The target is a lysozyme inhibitor LprI N-terminal domain-containing protein from Betaproteobacteria bacterium GR16-43.

Target sequence: MKTLLALLLLPAGFALAQATPEPAAPASPDPAKPLATRAEYSACLDKAEALQANRKALEVRRAAYDEGIATLQADMTAHADAGNSIDDSKKGRLASYNARGAELNGRRIRLASDATQLGKDLEDHNRRSNELKTQCGGMKVSPEDRDAVQAERAKKK

Starting minibinder sequence: MDPDEEVIEIALEIARDMAEERAAASRDGNGESRRETREATPSNAAFLAAVFYASRQWKQFDRQ

Computed backbone of the complex, before any changes:
């Protein structure tokens, strides 16, 4: 026993919402930016590929550097703790403590050198990346030239 | 935390711990044995400068 006659006020579906009469008018014309040559496009792809490879290499070096910093901190903490319990009356223990201290300081020197070299290599990478963006950013190339260059690059494998 | 900020904080702890060790040695008159080690090493300032230099470059690198 279920007579569900919901009152249905039909929305009168008028086509008053006609299809929008037109897409947005084209923007005011600007002079067309010249298309890049096939050679210019290919050179940009080569540079981007080289920078991507360099980025991966720098990320590996970053991980090793970060681990070296963290490990040095841990080992210095352990060394300081060991120093608190040294019996000075035993010359051998003091000499070993000092030798360990010199080793840790040598690792700090190496990490400073690594940081400097990473900084220089990063500065070069960042400069080359910015130059690539300037030279190749927003580059327009014909679909024909894009497809030809991509086909040529695939064949070199 | 930004991994780059973590590395900087760790480097600051390394430099502080070395400075505290030097201060303790000077107070106790034990600086002679640790002075030999110190004379073979660059300063904490050079270490921190190198870490900060790399840190600035990593920030630009990470924005790309």

Nothing here was measured in a binding experiment; every structure and every outcome came from computational prediction.

The first step made two swaps in the binder, Val7Lys in the first helix and Phe47Val in the second, and predicted affinity fell sharply. In the starting design, Val7 rested against the target's Asp66, while the ring of Phe47 lay against the target's Ile69, Arg108 and Ala112. The model could not place the variant with any certainty, so there were no new contacts to inspect. A lysine near an aspartate might seem attractive, but valine covers much less surface than phenylalanine and is less at home in a helix. Losing the ring was a plausible cause, although the effects of the swaps could not be separated. The starting design remained the running best.

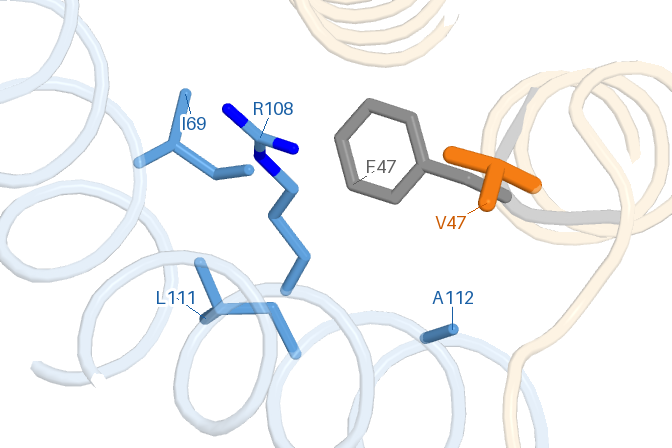
Phe47Val is shown with the old side chain in gray, the new one in orange, and target residues Ile69, Arg108, Leu111 and Ala112 in blue. The close-ups each come from a single predicted structure, whose polar contacts are dashed; the discussion ignores those that don't recur across predictions.

Next came Asp17Leu, in the binder's first helix, and predicted affinity rose. The aspartate had only grazed the target's Met76, whereas the leucine settled against it. Methionine offers a greasy surface and nothing to balance a negative charge, so a hydrocarbon side chain was probably the more suitable neighbor. The gain came even though hydrogen bonds disappeared elsewhere, from binder Glu13 to target Gln73 and from binder Asn44 to target Arg108. This variant became the running best, and Leu17 was carried forward.

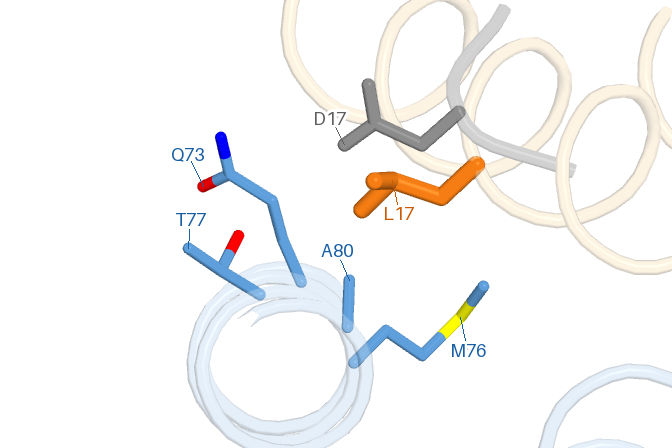
Asp17Leu is shown beside target residues Gln73, Met76, Thr77 and Ala80.

Ser43Gln, in the binder's loop just ahead of the second helix, left predicted affinity about where it was. The serine had used its backbone to hydrogen bond with the target's Arg108. Glutamine kept that link and added side-chain hydrogen bonds to the target's Asn105 and Arg108, and binder Asn44 regained its bond to the same arginine. Meanwhile, binder Pro42 lost its backbone bond to target Arg108 and its contact with target Ile109. The loop seemed to have traded one grip for another, and the swap was not kept.

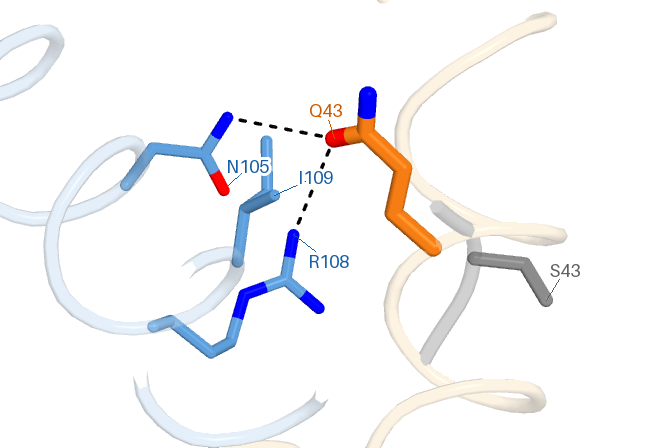
Ser43Gln appears with the target's Asn105, Arg108 and Ile109.

The pairing of Ile8Leu in the first helix with Ala54Gly in the second was strongly disfavored by the calculation. Binder Ile8 had made no consistent contact with the target, while the methyl group of binder Ala54 had sat against the target's Ala115. No reliable bound arrangement emerged for the variant. Glycine removes that methyl group and makes a helix more flexible, which made it the likelier culprit, though a change at position 8 could also have disturbed the binder's own fold. Both swaps were dropped.

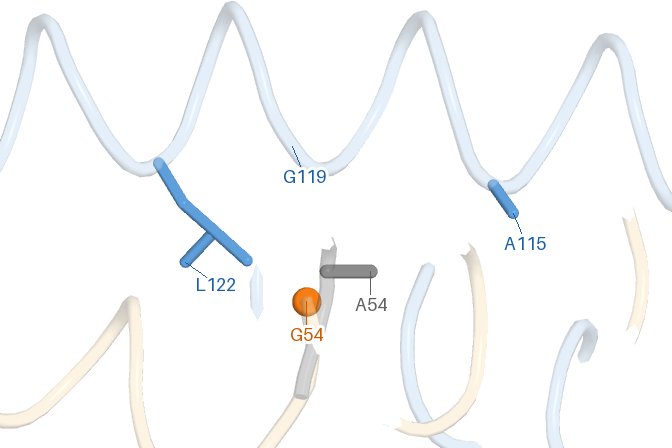
Ala54Gly is shown with the variant laid onto the earlier design's pose, near target residues Ala115, Gly119 and Leu122.

With Pro3Gln, at the start of the first helix, the design was about as likely to bind as the running best, by the model. The proline had no lasting contact with the target, and the glutamine reached out to hydrogen bond with the target's Asp66. A bond at the fringe of an interface often earns little, because both partners could bond to water instead, and that may have been the case here. The binder kept Pro3.

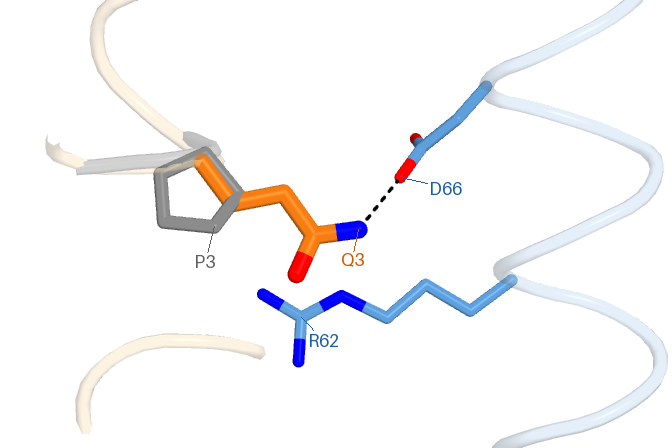
Pro3Gln is drawn with the target's Arg62 and Asp66.

Predicted affinity fell when Glu13Ala in the first helix was combined with Gln57Asn in the second. At binder position 13, alanine still touched the target's Gln73, as glutamate had. Binder Gln57 had stretched along the target's Gly119, Leu122 and Glu123, and had hydrogen bonded to target Asn126 through both side chain and backbone. Asparagine, shorter by one carbon, lost the side-chain bond and the contact with Gly119. Nearby, binder Gln60 came to rest against target Asn126, and binder Tyr53 lost its bond to the backbone of target Lys120. The shorter reach at position 57 was a reasonable explanation, but neither swap was tested alone, and neither was retained.

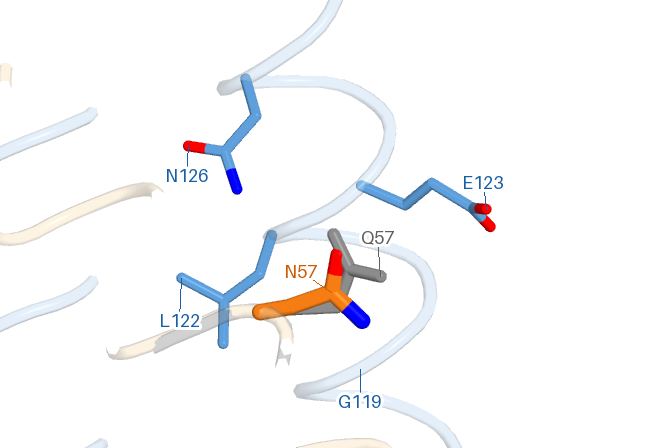
Gln57Asn is shown among target residues Gly119, Leu122, Glu123 and Asn126.

Another step placed Ile14Tyr and Glu21His together in the first helix, making the design much less likely to bind, by the model. Binder Ile14 had nestled among the target's Leu72, Gln73, Met76 and Arg108. The tyrosine instead lay against target Met76 and Ala80 and hydrogen bonded to His79. At binder position 21, glutamate had only skimmed the target's His79, Tyr97 and Gly101, while histidine pressed against Gly83 and Tyr97.

The whole binder shifted as well. Its Met18 met target His79 and its Ser43 gained a hydrogen bond to target Arg108, but its Asp4 lost a salt bridge with target Arg62, and its Ile10 left target Ile69 and Ala70. Tyrosine may have been too bulky for the space that isoleucine filled, though the histidine could have contributed too. The running best stayed as it was.

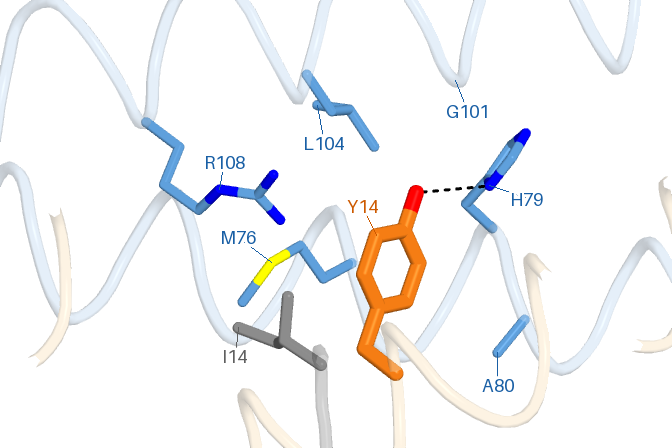
Ile14Tyr is shown with the old binder laid onto the new pose, alongside target residues Met76, His79, Ala80, Gly101, Leu104 and Arg108.

The calculation was essentially indifferent to Gly31Pro, in the binder's long loop. Neither glycine nor proline held a steady contact with the target. Proline restricts a backbone far more than glycine does, but any stiffening at this spot apparently mattered little to the interface, and the glycine stayed.

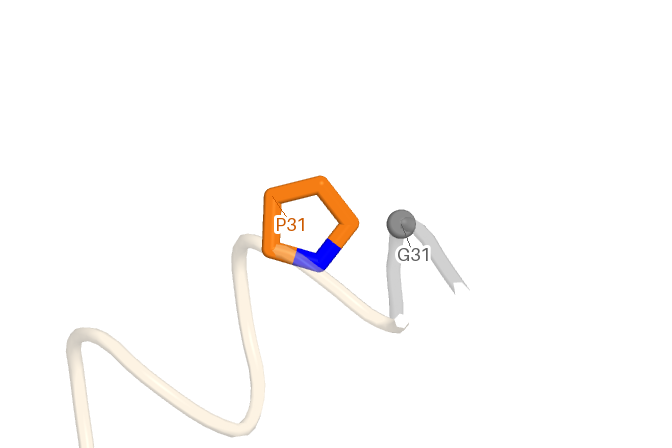
Gly31Pro is shown with no target residue near enough to draw.

Glu21Gln, in the first helix, produced no real change in predicted affinity. The glutamate had brushed the target's His79, Tyr97 and Gly101, and the glutamine remained in similarly faint contact with His79 and Gly101. Elsewhere, binder Pro42 lost its backbone bond to target Arg108 and its packing against target Ile109. Because glutamine has nearly the shape of glutamate but is neutral, the result suggested that the charge here counted for little. The swap was set aside.

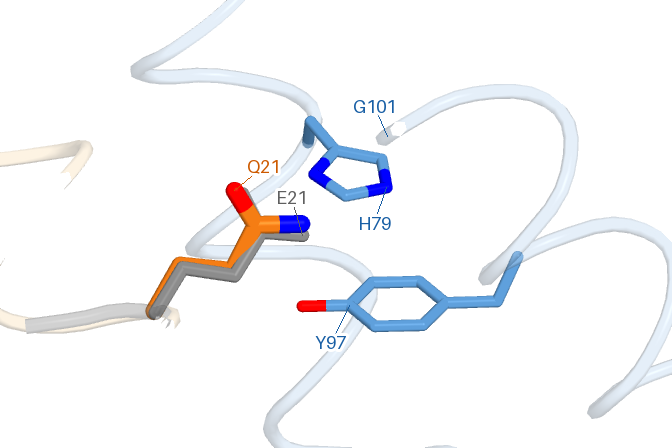
Glu21Gln appears near the target's His79, Tyr97 and Gly101.

Lys59Leu and Phe61Ala, both near the end of the second helix, together brought a steep fall in predicted affinity. Binder Lys59 had no regular partner on the target. Binder Phe61, however, had been surrounded by the target's Arg55, Leu58, Glu59, Leu122 and His125, with its backbone hydrogen bonded to Arg55. The model found no convincing placement for the variant. Alanine cannot fill the space left by an aromatic ring, so the loss of an anchor was the natural reading, although a role for the new leucine could not be excluded. Neither swap went forward.

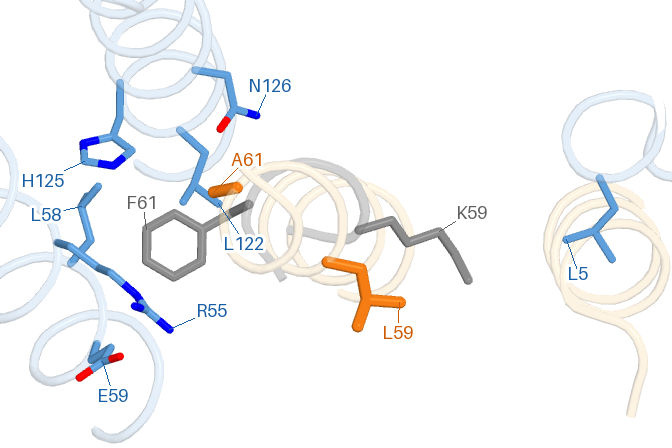
Phe61Ala and Lys59Leu are shown with target residues including Arg55, Leu58, Glu59, Leu122 and His125.

Reversing a charge in the binder's loop with Arg38Glu was neither favored nor disfavored by the calculation. The position made no dependable contact with the target before or after, which probably explained why so drastic a chemical change was tolerated. A hydrogen bond appeared between binder Glu21 and target His79 without any evident benefit, and the running best kept its arginine.

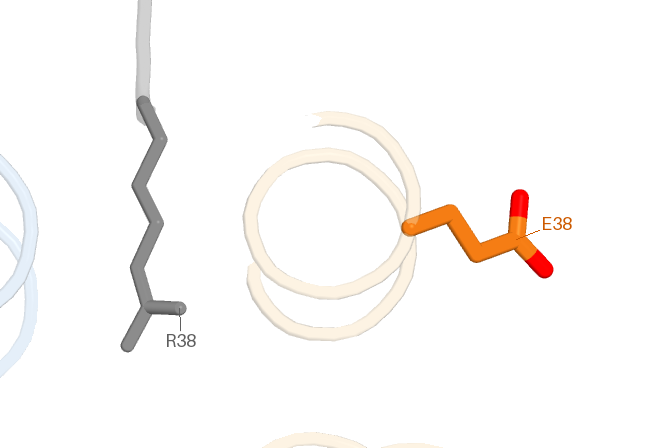
Arg38Glu is shown with the old binder laid onto the new pose and no target residue close enough to include.

Glu13Pro, in the middle of the first helix, made the design less likely to bind, by the model. Where glutamate had leaned on the target's Gln73, proline hardly reached it. Binder Glu9 gained a backbone hydrogen bond to that glutamine, and binder Glu6 moved against target Ile69, but also came close to the like charge of target Asp66. The salt bridge from binder Asp4 to target Arg62 vanished, as did the contact between binder Phe47 and target Ile69. Proline lacks the backbone hydrogen needed for helical hydrogen bonding, so a distorted helix could have caused these scattered changes. The swap was discarded.

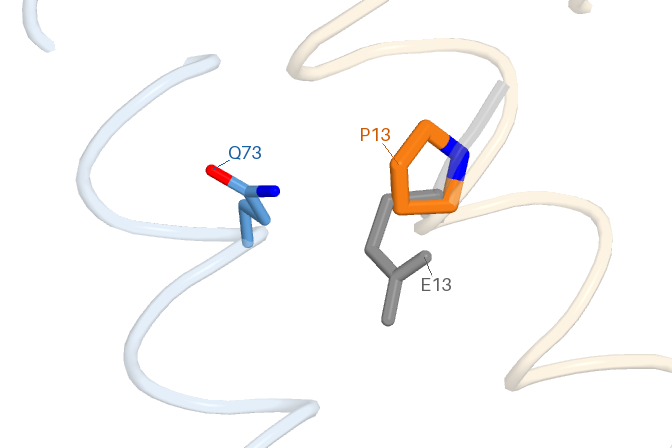
Glu13Pro is drawn next to the target's Gln73.

A step combining Ile14Asn in the first helix with Trp58Gln in the second was heavily disfavored by the calculation. Asparagine held none of the isoleucine's contacts with the target's Leu72, Gln73, Met76 and Arg108. Glutamine still touched the target's Arg62 and Leu122, but no longer reached target Leu58 as tryptophan had. Binder Asp4 again lost its salt bridge to target Arg62, and binder Ile10 came away from target Ile69 and Ala70. Both swaps put polar amides where hydrophobic side chains had covered the target, so either or both could have been responsible. The running best was unchanged.

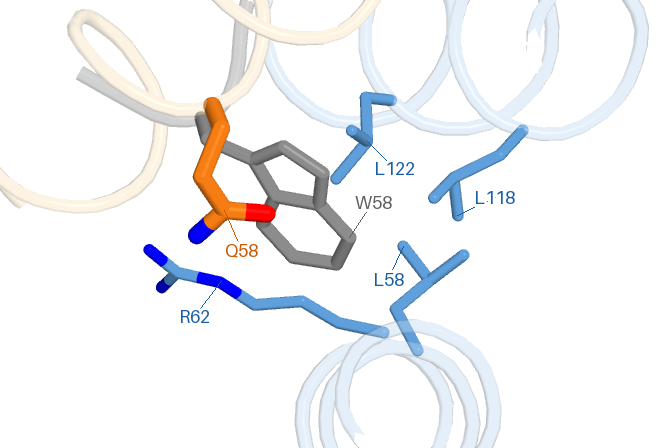
Trp58Gln is shown with the target's Leu58, Arg62, Leu118 and Leu122.

Asp4Asn in the first helix arrived together with Ala54Met in the second, and the pair was favored by the calculation. At binder position 4, the salt bridge with target Arg62 became a hydrogen bond. At position 54, alanine had touched only the target's Ala115, while methionine also reached the target's Arg62, Tyr65 and Leu118.

The surrounding interface adjusted. Binder Pro3 gained a backbone bond to target Arg62, and binder Val7 settled against target Tyr65 and Ile69. In exchange, the binder's Phe47, Ala50 and Trp58 lost contact with the target's Ile69, Ala112 and Leu58, respectively. The long, flexible methionine plausibly filled space between the target's helices that alanine had left empty, but its share of the gain was never isolated. Both swaps joined Leu17 in the new running best.

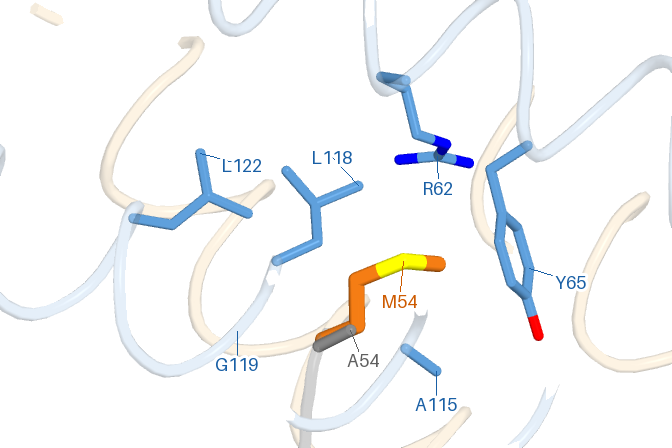
Ala54Met is shown among target residues Arg62, Tyr65, Ala115, Leu118, Gly119 and Leu122.

Ser43Gln was then tried on this new background, and predicted affinity held roughly level. Here the binder's loop serine only just met the target's Arg108, whereas glutamine hydrogen bonded to it through both backbone and side chain. Binder Glu21 also gained a bond to target His79, and binder Ala50 returned to target Ala112. However, binder Arg34 left target Leu94, and binder Arg35 lost its packing and hydrogen bond with target Gly83. Once more, the gains appeared to be offset by losses in the loop, and the serine stayed.

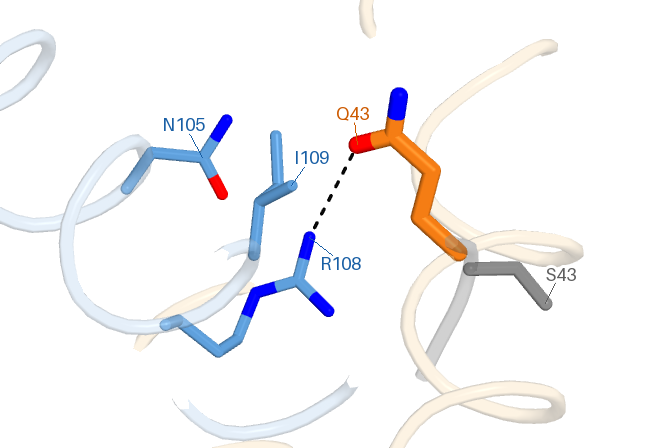
Ser43Gln is shown beside target residues Asn105, Arg108 and Ile109.

Tyr53Glu, in the second helix, left the design about equally likely to bind, by the model. The tyrosine had lain over the target's Gly119 and Lys120, hydrogen bonding to their backbone and to target Glu123. Glutamate made no stable contact at all, and the binder's Arg34 and Arg35 also let go of target Leu94 and Gly83, respectively. The contacts did not explain why these losses cost so little. The swap was not adopted.

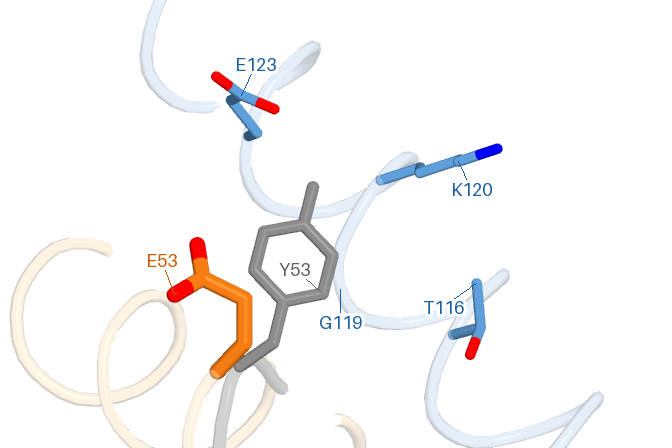
Tyr53Glu appears with the target's Thr116, Gly119, Lys120 and Glu123.

The best design overall carried Asp4Asn, Asp17Leu and Ala54Met. Its predicted affinity was far above that of the starting design, and its interface was modelled with confidence.

Final minibinder sequence: MDPNEEVIEIALEIARLMAEERAAASRDGNGESRRETREATPSNAAFLAAVFYMSRQWKQFDRQ

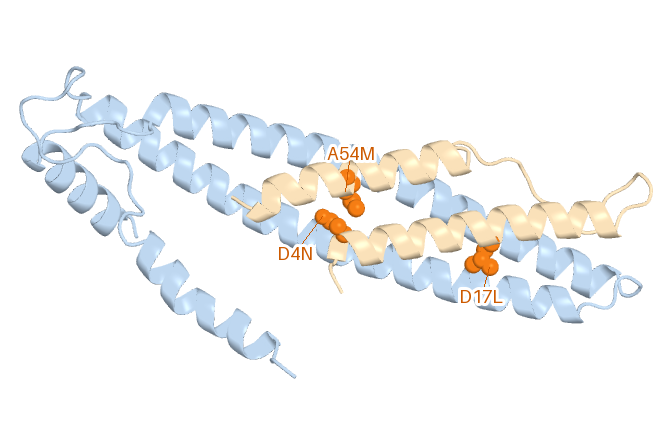
The whole final complex is shown with the target in pale blue, the binder in pale orange, and the side chains from Asp4Asn, Asp17Leu and Ala54Met as orange spheres.

Against this target, the predictions favored well-fitted hydrophobic side chains along both binder helices. The clearest case was leucine at binder position 17, facing the target's Met76. Methionine at position 54, reaching toward the target's Tyr65 and Leu118, was favored in company with a neutral asparagine at position 4. The binder's Ile14, Phe47, Trp58 and Phe61 appeared to carry much of the remaining interface, pointing to a medium-sized aliphatic side chain at 14 and large aromatic ones at the others. Glutamine at 57 had the length to hydrogen bond with the target's Asn126. The evidence for all of these except Leu17 came from paired swaps, so it was less certain.

The calculation disfavored designs that shrank those anchors or made them polar, put tyrosine at position 14, or introduced proline or glycine in the middle of a helix. Extra hydrogen bonds from binder positions 3 and 43 brought no clear predicted gain, and the single swaps at 21, 31, 38 and 53 made little difference. What the predictions favored was keeping the helices intact, preserving their anchors, and extending nonpolar contact onto nearby hydrophobic parts of the target.